Designing a minibinder against a Corynebacterium thioesterase domain-containing protein

An arginine projects from a strand of the target, a thioesterase domain-containing protein from Corynebacterium, and offers hydrogen bonds amid largely nonpolar neighbours. A nearby loop carries two more arginines. The binder modelled against this site is a helical protein of 70 residues.

Target sequence: MKHSEIFEKFVAVSQTRPLNDEELQLINSHPQGLAGLIGLRFTHISADEIRSEVDVVPDHHQPWGVANGGLFCTITESTASVGSLILAGKPVVGVNNNTDFLKPVAEGTVTAVATPLYKGRRTQLWEVKISQGDVLLAASTLRTMVVQ

Starting binder: SEEELKKLAKQPPTQEVLGRIYEIAQEKYAKENGLTGDPRDFSETPEFNEALEKFLDELYKKYGSELDNY

Folding the sequences together gives this model.
């Protein structure tokens, strides 16, 4: 099953209630693409909030031993785009990812929380905050636009 | 330009096409409002979100008409 087909299956459910643990496990058991490559897993999916986690490992590092800033960009894109799919009910693409890299991280679990800033029919804007515990590591916005 | 927008709105809505439409929308908004500098200074404001939504809706109604053309 393609990655997009898995998310489409749960779009209608996500519009009415948060996904339950079995639904999240099904989504997370089919990792594909760049999100799968970095080890992203979803921990909450609802119309108003998407949460995800990544365990930071050496493969995520820049040459000098901390997570590459691109990891945060990828987490932002992968997490918020699910929210846009739910809100629009249609496929979307990201057109701008604006991420501030605030603190380095070399290991352990990082958590992303995406919340909507704008819920348009043709465009959406998301705020994504990426943290480890109480430490804010990156702050992002993602703009998406509907494909169809 | 209007010709570029017409051409883009009739193409498959790939990330490249939508990215270019987004860039044009930012340029148009900046010009209409006398803004200079980095578009990121205004592109996340409530005013810009509404302007972008209206611009996209009008663009696709005028040229894209894909609901009417499909």
């Amino acid at each position: 099953m393609k990655h997009s087909e898995i998310f489409e299956k749960f779009v209608a459910v996500s519009q009415t209630r948060p996904l339950n643990d079995e639904e999240l496990q099904l989504i997370n058991s089919h990792p594909q693409g760049l999100a799968g490559l970095i080890g992203l897993r979803f921990t909450h999916i609802s119309a108003d909030e998407i949460r995800s986690e990544v365990d930071v490992v050496p493969d995520h590092h820049q040459p000098w031993g901390v997570a590459n800033g691109g990891l945060f960009c990828t987490i932002t894109e992968s997490t918020a785009s699910v929210g846009s799919l739910i809100l629009a009910g249609k496929p979307v693409v990201g057109v701008n990812n604006n991420t501030d890299f605030l603190k380095p991280v070399a290991e352990g679990t990082v958590t992303a929380v995406a919340t909507p800033l704008y819920k348009g029919r043709r465009t959406q804007l998301w705020e994504v905050k990426i943290s480890q515990g109480d430490v804010l590591l990156a702050a992002s916005t993602l703009r998406t636009m509907v494909v169809q | 330009s209007e010709e570029e927008l017409k051409k883009l709105a009739k193409q498959p809505p790939t990330q490249e096409v939508l990215g270019r439409i987004y860039e044009i929308a930012q340029e148009k908004y900046a010009k209409e409002n006398g803004l200079t500098g980095d578009p990121r200074d205004f592109s996340e404001t409530p005013e810009f979100n509404e302007a972008l939504e209206k611009f996209l809706d009008e663009l696709y109604k005028k040229y894209g008409s894909e609901l009417d053309n499909y």

All structures and effects on binding described here are computed predictions, not laboratory measurements. Each variant makes substitutions in the binder and is compared with the parent sequence, the best design so far. The target's strand arginine is Arg143, and its loop pair is Arg121 and Arg122.

1. What do Thr14Asp, Glu44Lys and Tyr60Phe do? Thr14 has no stable target contact, Glu44 touches target Leu125 and hydrogen-bonds to Thr141, and Tyr60 rests against target Arg122. Result: The prediction is essentially unchanged, and the parent sequence stays. Lys44 and Phe60 keep the packing, and binder Arg40 gains contact with target Asn98. The lost hydrogen bond to Thr141 appears dispensable here.

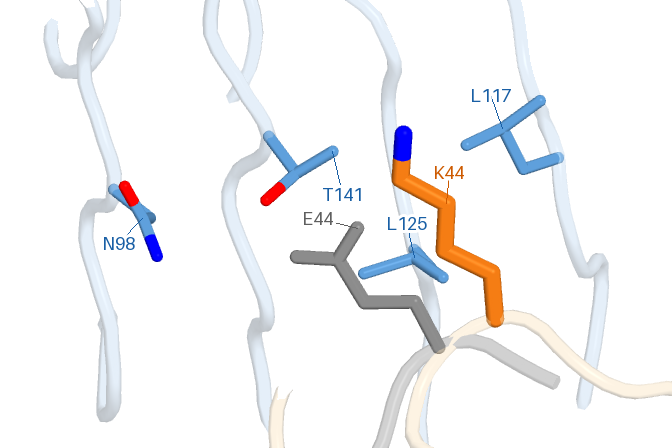
Glu44Lys near target Asn98, Leu117, Leu125 and Thr141, with the old side chain gray, the new one orange and target residues blue. Each close-up shows one of several predicted models, with close polar atoms joined by dashes; the text follows the consensus of the predictions, so the two can differ.

2. How do Gln15Ile, Asn49Glu and Leu56Glu fare? Gln15 hydrogen-bonds to the target's Gly94 backbone, Asn49 touches target Tyr118 and hydrogen-bonds to Arg143, and Leu56 lies against target Arg122 and Met145. Result: The variant comes out far behind in the prediction. No reliable binding arrangement emerges, perhaps because isoleucine cannot supply glutamine's hydrogen bond and the new charges fit poorly in packed positions.

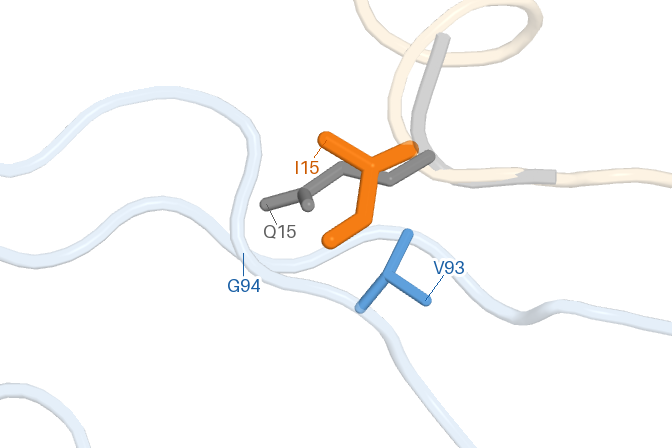
Gln15Ile, overlaid on the parent's pose, with target Val93 and Gly94.

3. What follows from Glu44His and Leu52Asp? Glu44 meets target Leu125 and Thr141, while Leu52, in the third helix, sits against target Thr123 and Arg143. Result: The pair is computed to be unfavorable. His44 keeps the packing without the hydrogen bond, and Asp52 trades its packing for a salt bridge to Arg143. That charge pair probably fails to repay the loss of leucine's nonpolar surface.

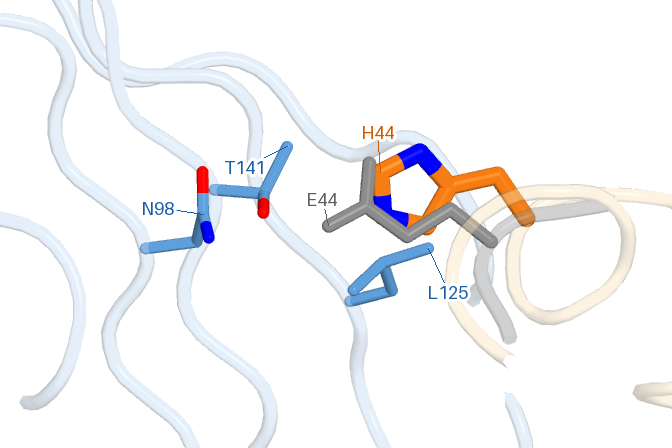
Glu44His beside target Asn98, Leu125 and Thr141.

4. What happens with Glu44Gln and Asn49Phe? The original side chains hydrogen-bond to target Thr141 and Arg143, respectively. Result: This variant underperforms severely in silico. Its placement is uncertain. Since position 44 tolerates lysine, suspicion falls on the phenylalanine, which is bulky and lacks asparagine's hydrogen-bonding amide.

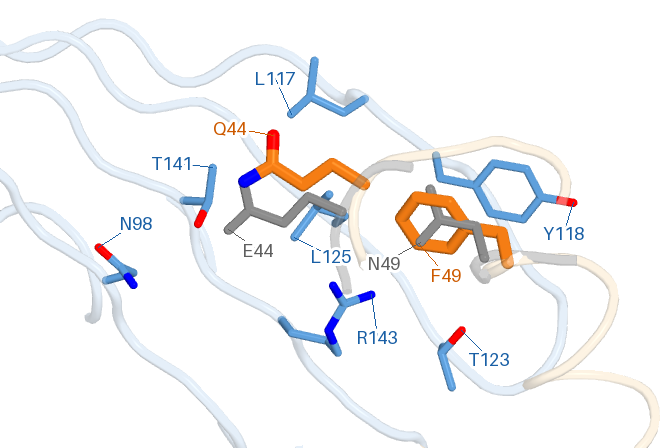
Asn49Phe and Glu44Gln with target Tyr118, Leu125, Thr141 and Arg143.

5. How do Ser43Tyr, Glu50Arg and Leu56Tyr compare? The Ser43 backbone hydrogen-bonds to target Arg143, Glu50 touches target Tyr118, and Leu56 meets target Arg122 and Met145. Result: The combination is expected to hurt. Tyr43 adds hydrogen bonds to target Asn98 and Thr141, and Tyr56 to the Val146 backbone. However, Arg50 only grazes Tyr118, binder Glu44 loses Thr141, and binder Tyr60 loses Arg122. The larger rings may displace their neighbours.

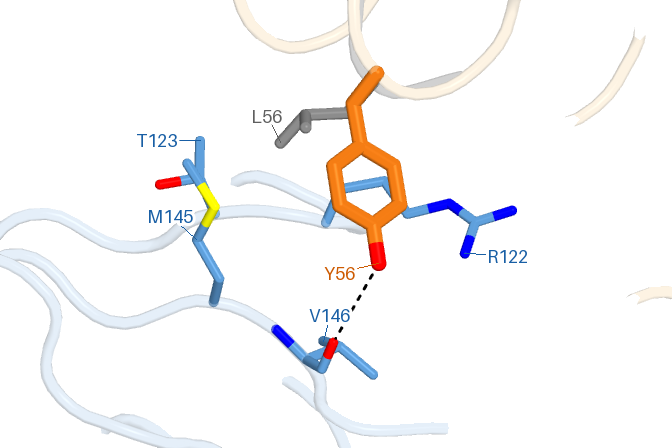
Leu56Tyr among target Arg122, Thr123, Met145 and Val146.

6. What is the effect of Asp41Lys and Ser65Gly? Both sit in binder loops without lasting target contacts. Result: Variant and parent sequence are about level by the score, so neither substitution is kept. The new residues also leave the target alone, which probably explains the tie.

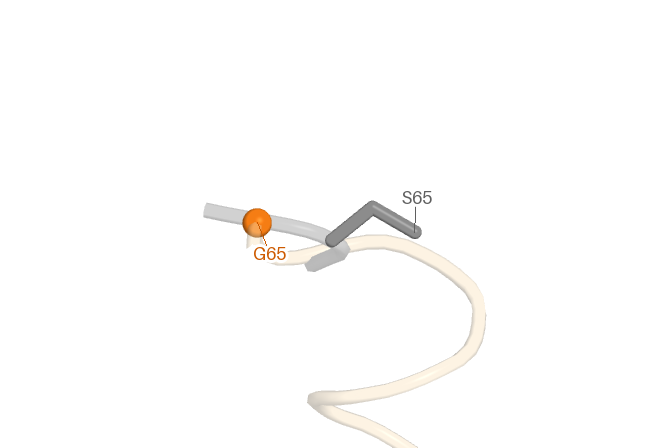
Ser65Gly, with no target residue close enough to draw.

7. What comes of Asn49Val, Leu56Asp and Tyr60Asp? Along the third helix, Asn49 links target Tyr118 and Arg143, while Leu56 and Tyr60 both lean on target Arg122. Result: The set is computed to be highly unfavorable. The binder has no dependable pose. Acids might seem suited to an arginine, but short aspartates probably cannot replace the packing, and valine offers no side-chain hydrogen bond.

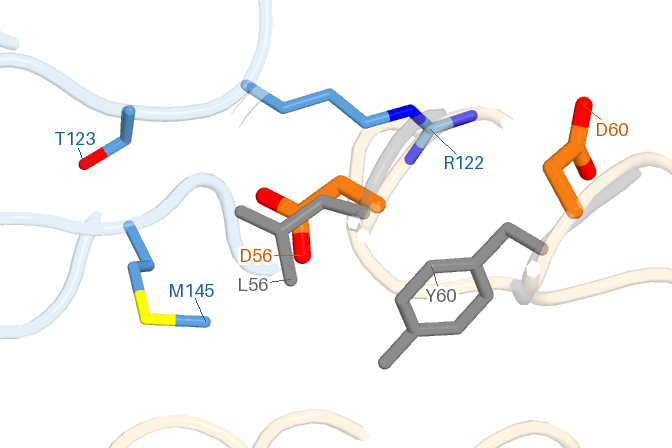
Leu56Asp and Tyr60Asp, overlaid on the parent's pose, with target Arg122, Thr123 and Met145.

8. How does the binder respond to Ile21Tyr, Phe48Tyr and Glu53Pro? Ile21 and Phe48 graze target Met145 and Arg143, respectively, while Glu53 hydrogen-bonds to the target backbone at Arg121, Arg122 and Thr123. Result: It is far inferior by the score. No trustworthy complex is predicted. Proline is a plausible cause, since it removes the carboxylate and tends to disrupt helices.

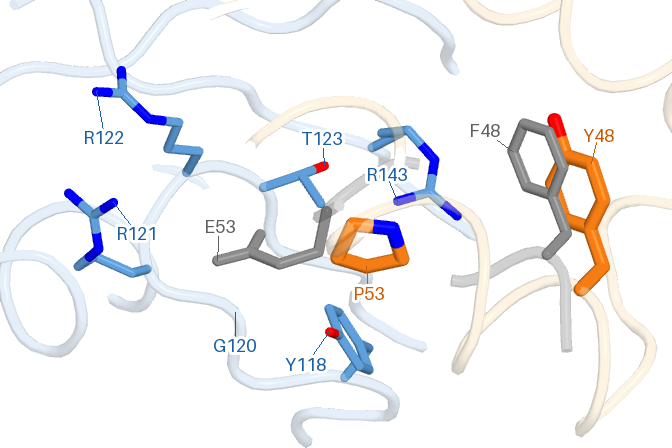
Glu53Pro and Phe48Tyr, overlaid on the parent's pose, with target Tyr118, Gly120 to Thr123, and Arg143.

9. What do Ser43Ala and Phe48Gly change? Ser43 bonds to target Arg143 through its backbone, and Phe48 brushes the same arginine. Result: The variant comes out behind in the prediction. Ala43 keeps the backbone bond, but binder Gln15 and Glu44 lose contact with target Val93 and Thr141, respectively. Glycine may loosen the third helix and shift the interface.

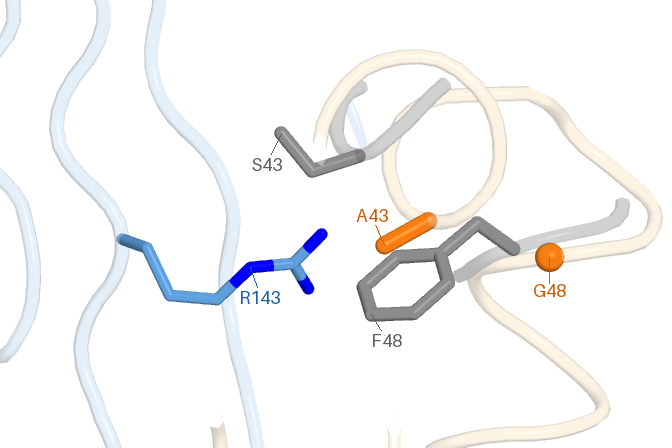
Ser43Ala and Phe48Gly near target Arg143.

10. Where do Arg40Tyr and Glu53Ser lead? Arg40 just reaches target Asn98, whereas Glu53 holds the backbone of the target's arginine loop. Result: These substitutions are expected to hurt greatly. The binder cannot be placed with confidence. Serine can form hydrogen bonds, but is probably too short to reproduce those of glutamate.

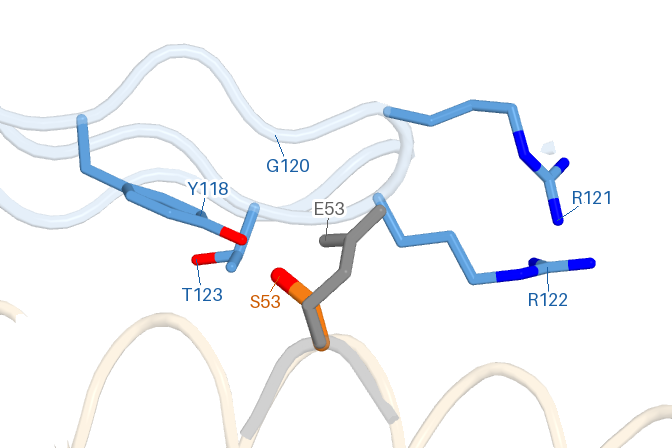
Glu53Ser, overlaid on the parent's pose, with target Tyr118 and Gly120 to Thr123.

11. What about Tyr22Phe, Phe48Tyr and Glu50Asp? Tyr22, in the second helix, covers target Val95 and Met145 and hydrogen-bonds to Arg143. Phe48 skims that arginine, and Glu50 touches target Tyr118. Result: The variant underperforms in silico. Tyr48 remains marginal and Asp50 hydrogen-bonds to Tyr118, but Phe22 retains only its packing against Arg143. The missing hydroxyl may help to position the ring.

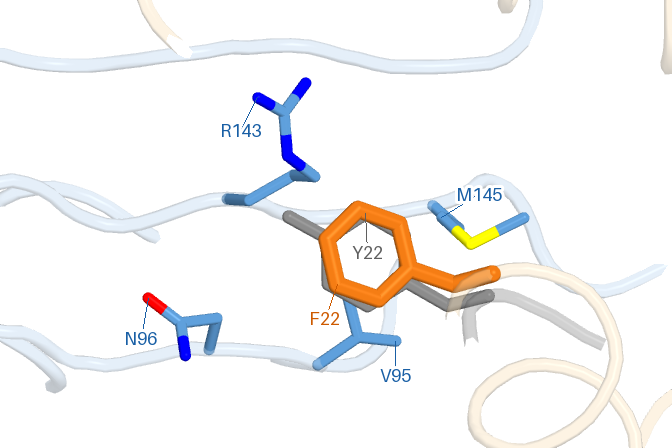
Tyr22Phe with target Val95, Asn96, Arg143 and Met145.

12. How do Glu16Gln, Asp68Ala and Tyr70Val fare? Glu16 is in the second helix and the others are in the C-terminal tail, all without stable target contacts. Result: The variant comes out ahead in the prediction and becomes the parent sequence. Ala68 lightly touches target Arg122, Val70 brushes target Lys90, Arg121, Arg122 and Gln148, and binder Leu18 gains target Val147. Smaller side chains may let the tail settle closer, though no single substitution can be credited.

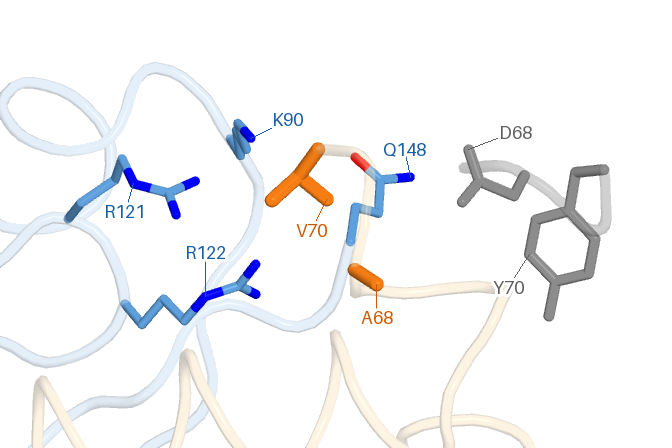
Tyr70Val and Asp68Ala, with the old binder overlaid on the new pose, near target Lys90, Arg121, Arg122 and Gln148.

13. What follows from Glu50Tyr and Leu52Glu? Glu50 rests on target Tyr118, and Leu52 on target Thr123 and Arg143. Result: The pair is computed to be strongly unfavorable. Tyr50 hardly reaches Tyr118, while Glu52 forms a salt bridge with Arg143 but loses Thr123. As with aspartate, an acid seems a poor replacement for leucine here.

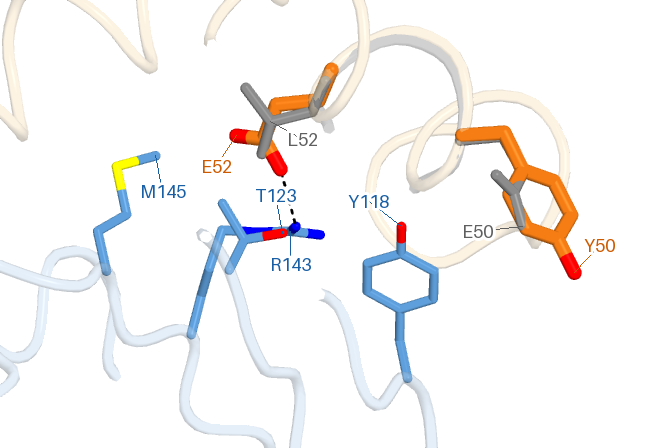
Leu52Glu and Glu50Tyr with target Tyr118, Thr123, Arg143 and Met145.

14. What happens with Glu44His and Asn49Leu? Glu44 hydrogen-bonds to target Thr141, and Asn49 to target Arg143. Result: By the score, the variant is far inferior. Both new residues keep their packing but lose those bonds, and binder Leu52 slips off Arg143. Leucine roughly matches asparagine in size, which suggests that the amide itself matters.

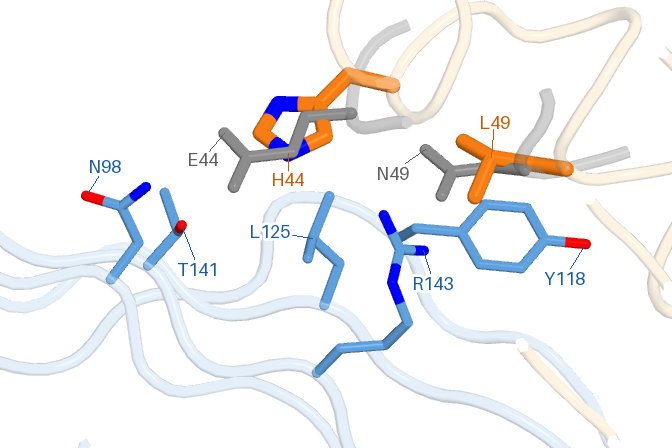
Glu44His and Asn49Leu with target Tyr118, Leu125, Thr141 and Arg143.

15. What do Glu50His and Ala68Ser do? Glu50 lies against target Tyr118, and Ala68 grazes target Arg122. Result: The prediction hardly moves, and the parent sequence stays. His50 makes only faint contact with Tyr118, and Ser68 has no steady partner, so neither original side chain seems essential.

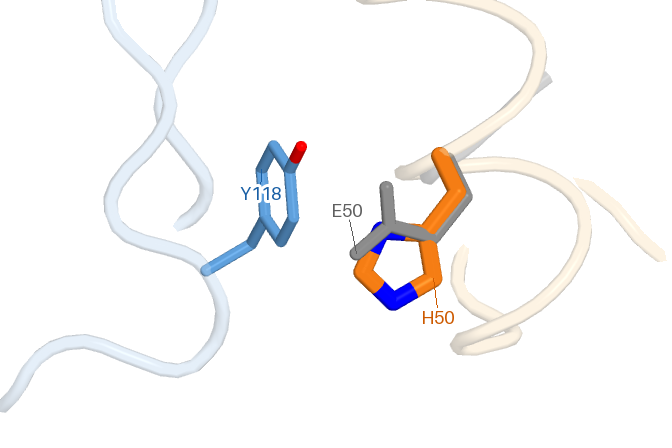
Glu50His beside target Tyr118.

16. How do Gln15Thr, Tyr22Asp and Asp57Gln compare? Gln15 meets target Val93 and Gly94, Tyr22 spans target Val95, Arg143 and Met145, and Asp57 forms salt bridges with target Arg121 and Arg122. Result: The variant falls far behind in the prediction. Its pose is unresolved. Losing reach, an aromatic ring and a complementary charge could each contribute.

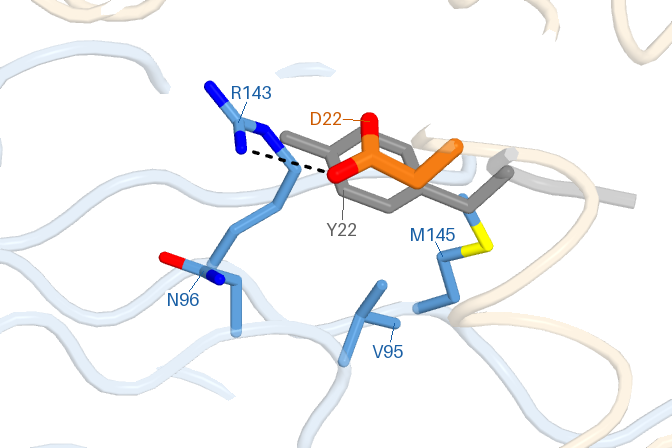
Tyr22Asp with target Val95, Asn96, Arg143 and Met145.

17. What comes of Glu44Phe, Glu53Tyr and Tyr60Glu? Glu44 touches target Leu125 and Thr141, Glu53 bonds to the target's loop backbone, and Tyr60 leans on target Arg122. Result: Together they are expected to hurt badly. No convincing pose remains. A tyrosine ring probably cannot fit the loop as the Glu53 carboxylate does, although the other substitutions may share the blame.

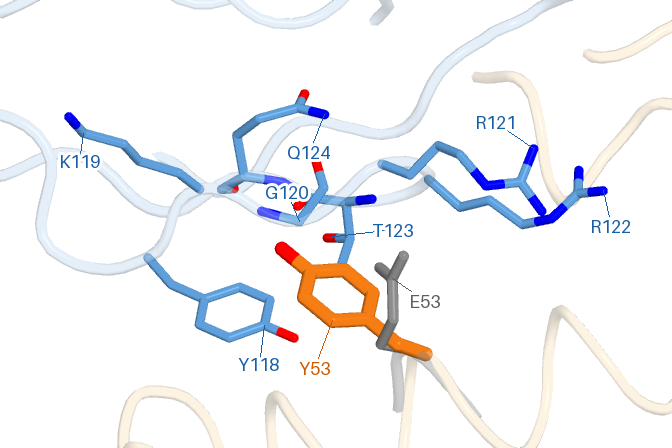
Glu53Tyr, overlaid on the parent's pose, with target Tyr118 through Gln124.

18. Where do Asn49Ile and Leu67Glu lead? Asn49 links target Tyr118 and Arg143. Leu67, in the tail, now rests on target Val147 and Gln148 and makes a backbone hydrogen bond to Arg122. Result: In silico, the variant underperforms by a wide margin. Ile49 keeps Tyr118 but loses the Arg143 bond, and Glu67 has no stable contact. Either loss could account for the decline.

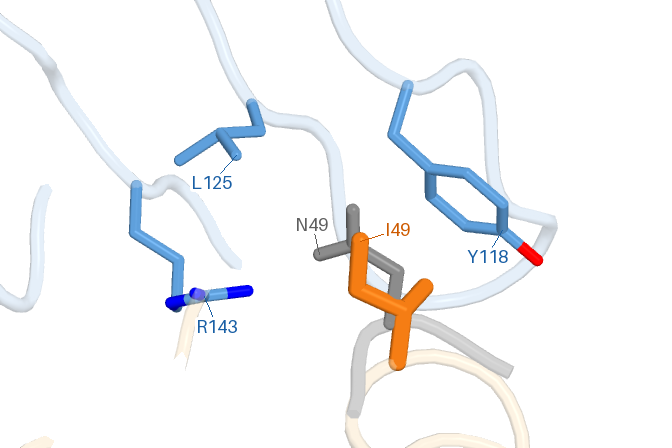
Asn49Ile with target Tyr118, Leu125 and Arg143.

19. What is the effect of Ser1Leu and Glu27Met? Neither the N-terminal Ser1 nor Glu27, in the second helix, has a lasting target contact. Result: The variant outperforms the parent sequence in silico and replaces it. Neither new residue engages the target. Elsewhere, binder Arg40 hydrogen-bonds to target Asn98 and binder Glu53 settles against target Thr123, while binder Leu18 and Tyr22 lose some packing. These contacts do not clearly explain the gain.

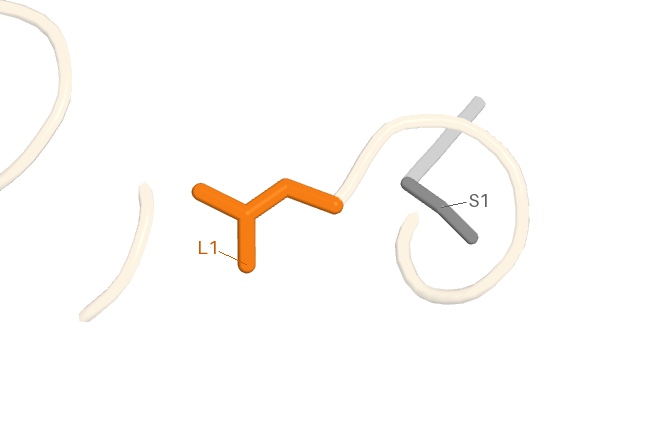
Ser1Leu, with no target residue close enough to draw.

The best design overall carries Ser1Leu, Glu16Gln, Glu27Met, Asp68Ala and Tyr70Val. It is far superior to the starting binder by the score, and its interface is predicted with confidence.

Final binder: LEEELKKLAKQPPTQQVLGRIYEIAQMKYAKENGLTGDPRDFSETPEFNEALEKFLDELYKKYGSELANV

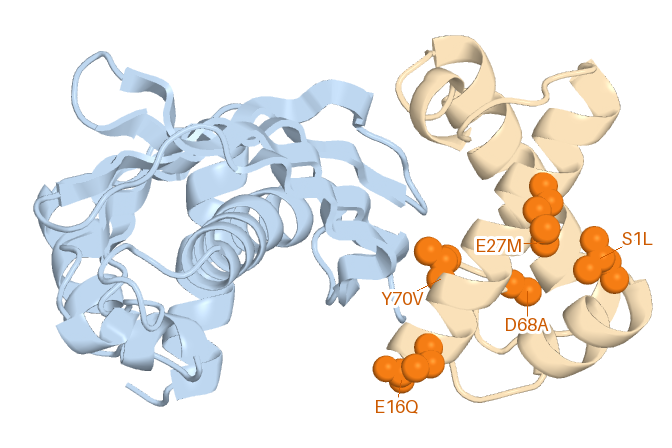
The final complex, with the target pale blue, the binder pale orange and side chains that differ from the start as orange spheres.

The predictions favor a binder that surrounds target Arg143 with uncharged partners: a tyrosine at 22, a small amide at 49, a nonpolar leucine at 52 and the backbone at 43. At the target's arginine loop, they favor glutamate at 53 for backbone hydrogen bonds, aspartate at 57 for salt bridges, leucine at 56 and an aromatic ring at 60. Binder Gln15 and Leu18 cover target Val93 and Met145, while a tail bearing Leu67, Ala68 and Val70 adds packing and backbone bonds to target Arg122.

Because the substitutions come in groups, these preferences are inferences. Binder positions 44 and 50 tolerate some change, and the computed gains arise at positions that start without stable target contacts. The predictions argue against replacing Asn49 or Glu53, putting acids at 52 or 56, or introducing glycine or proline into the third helix.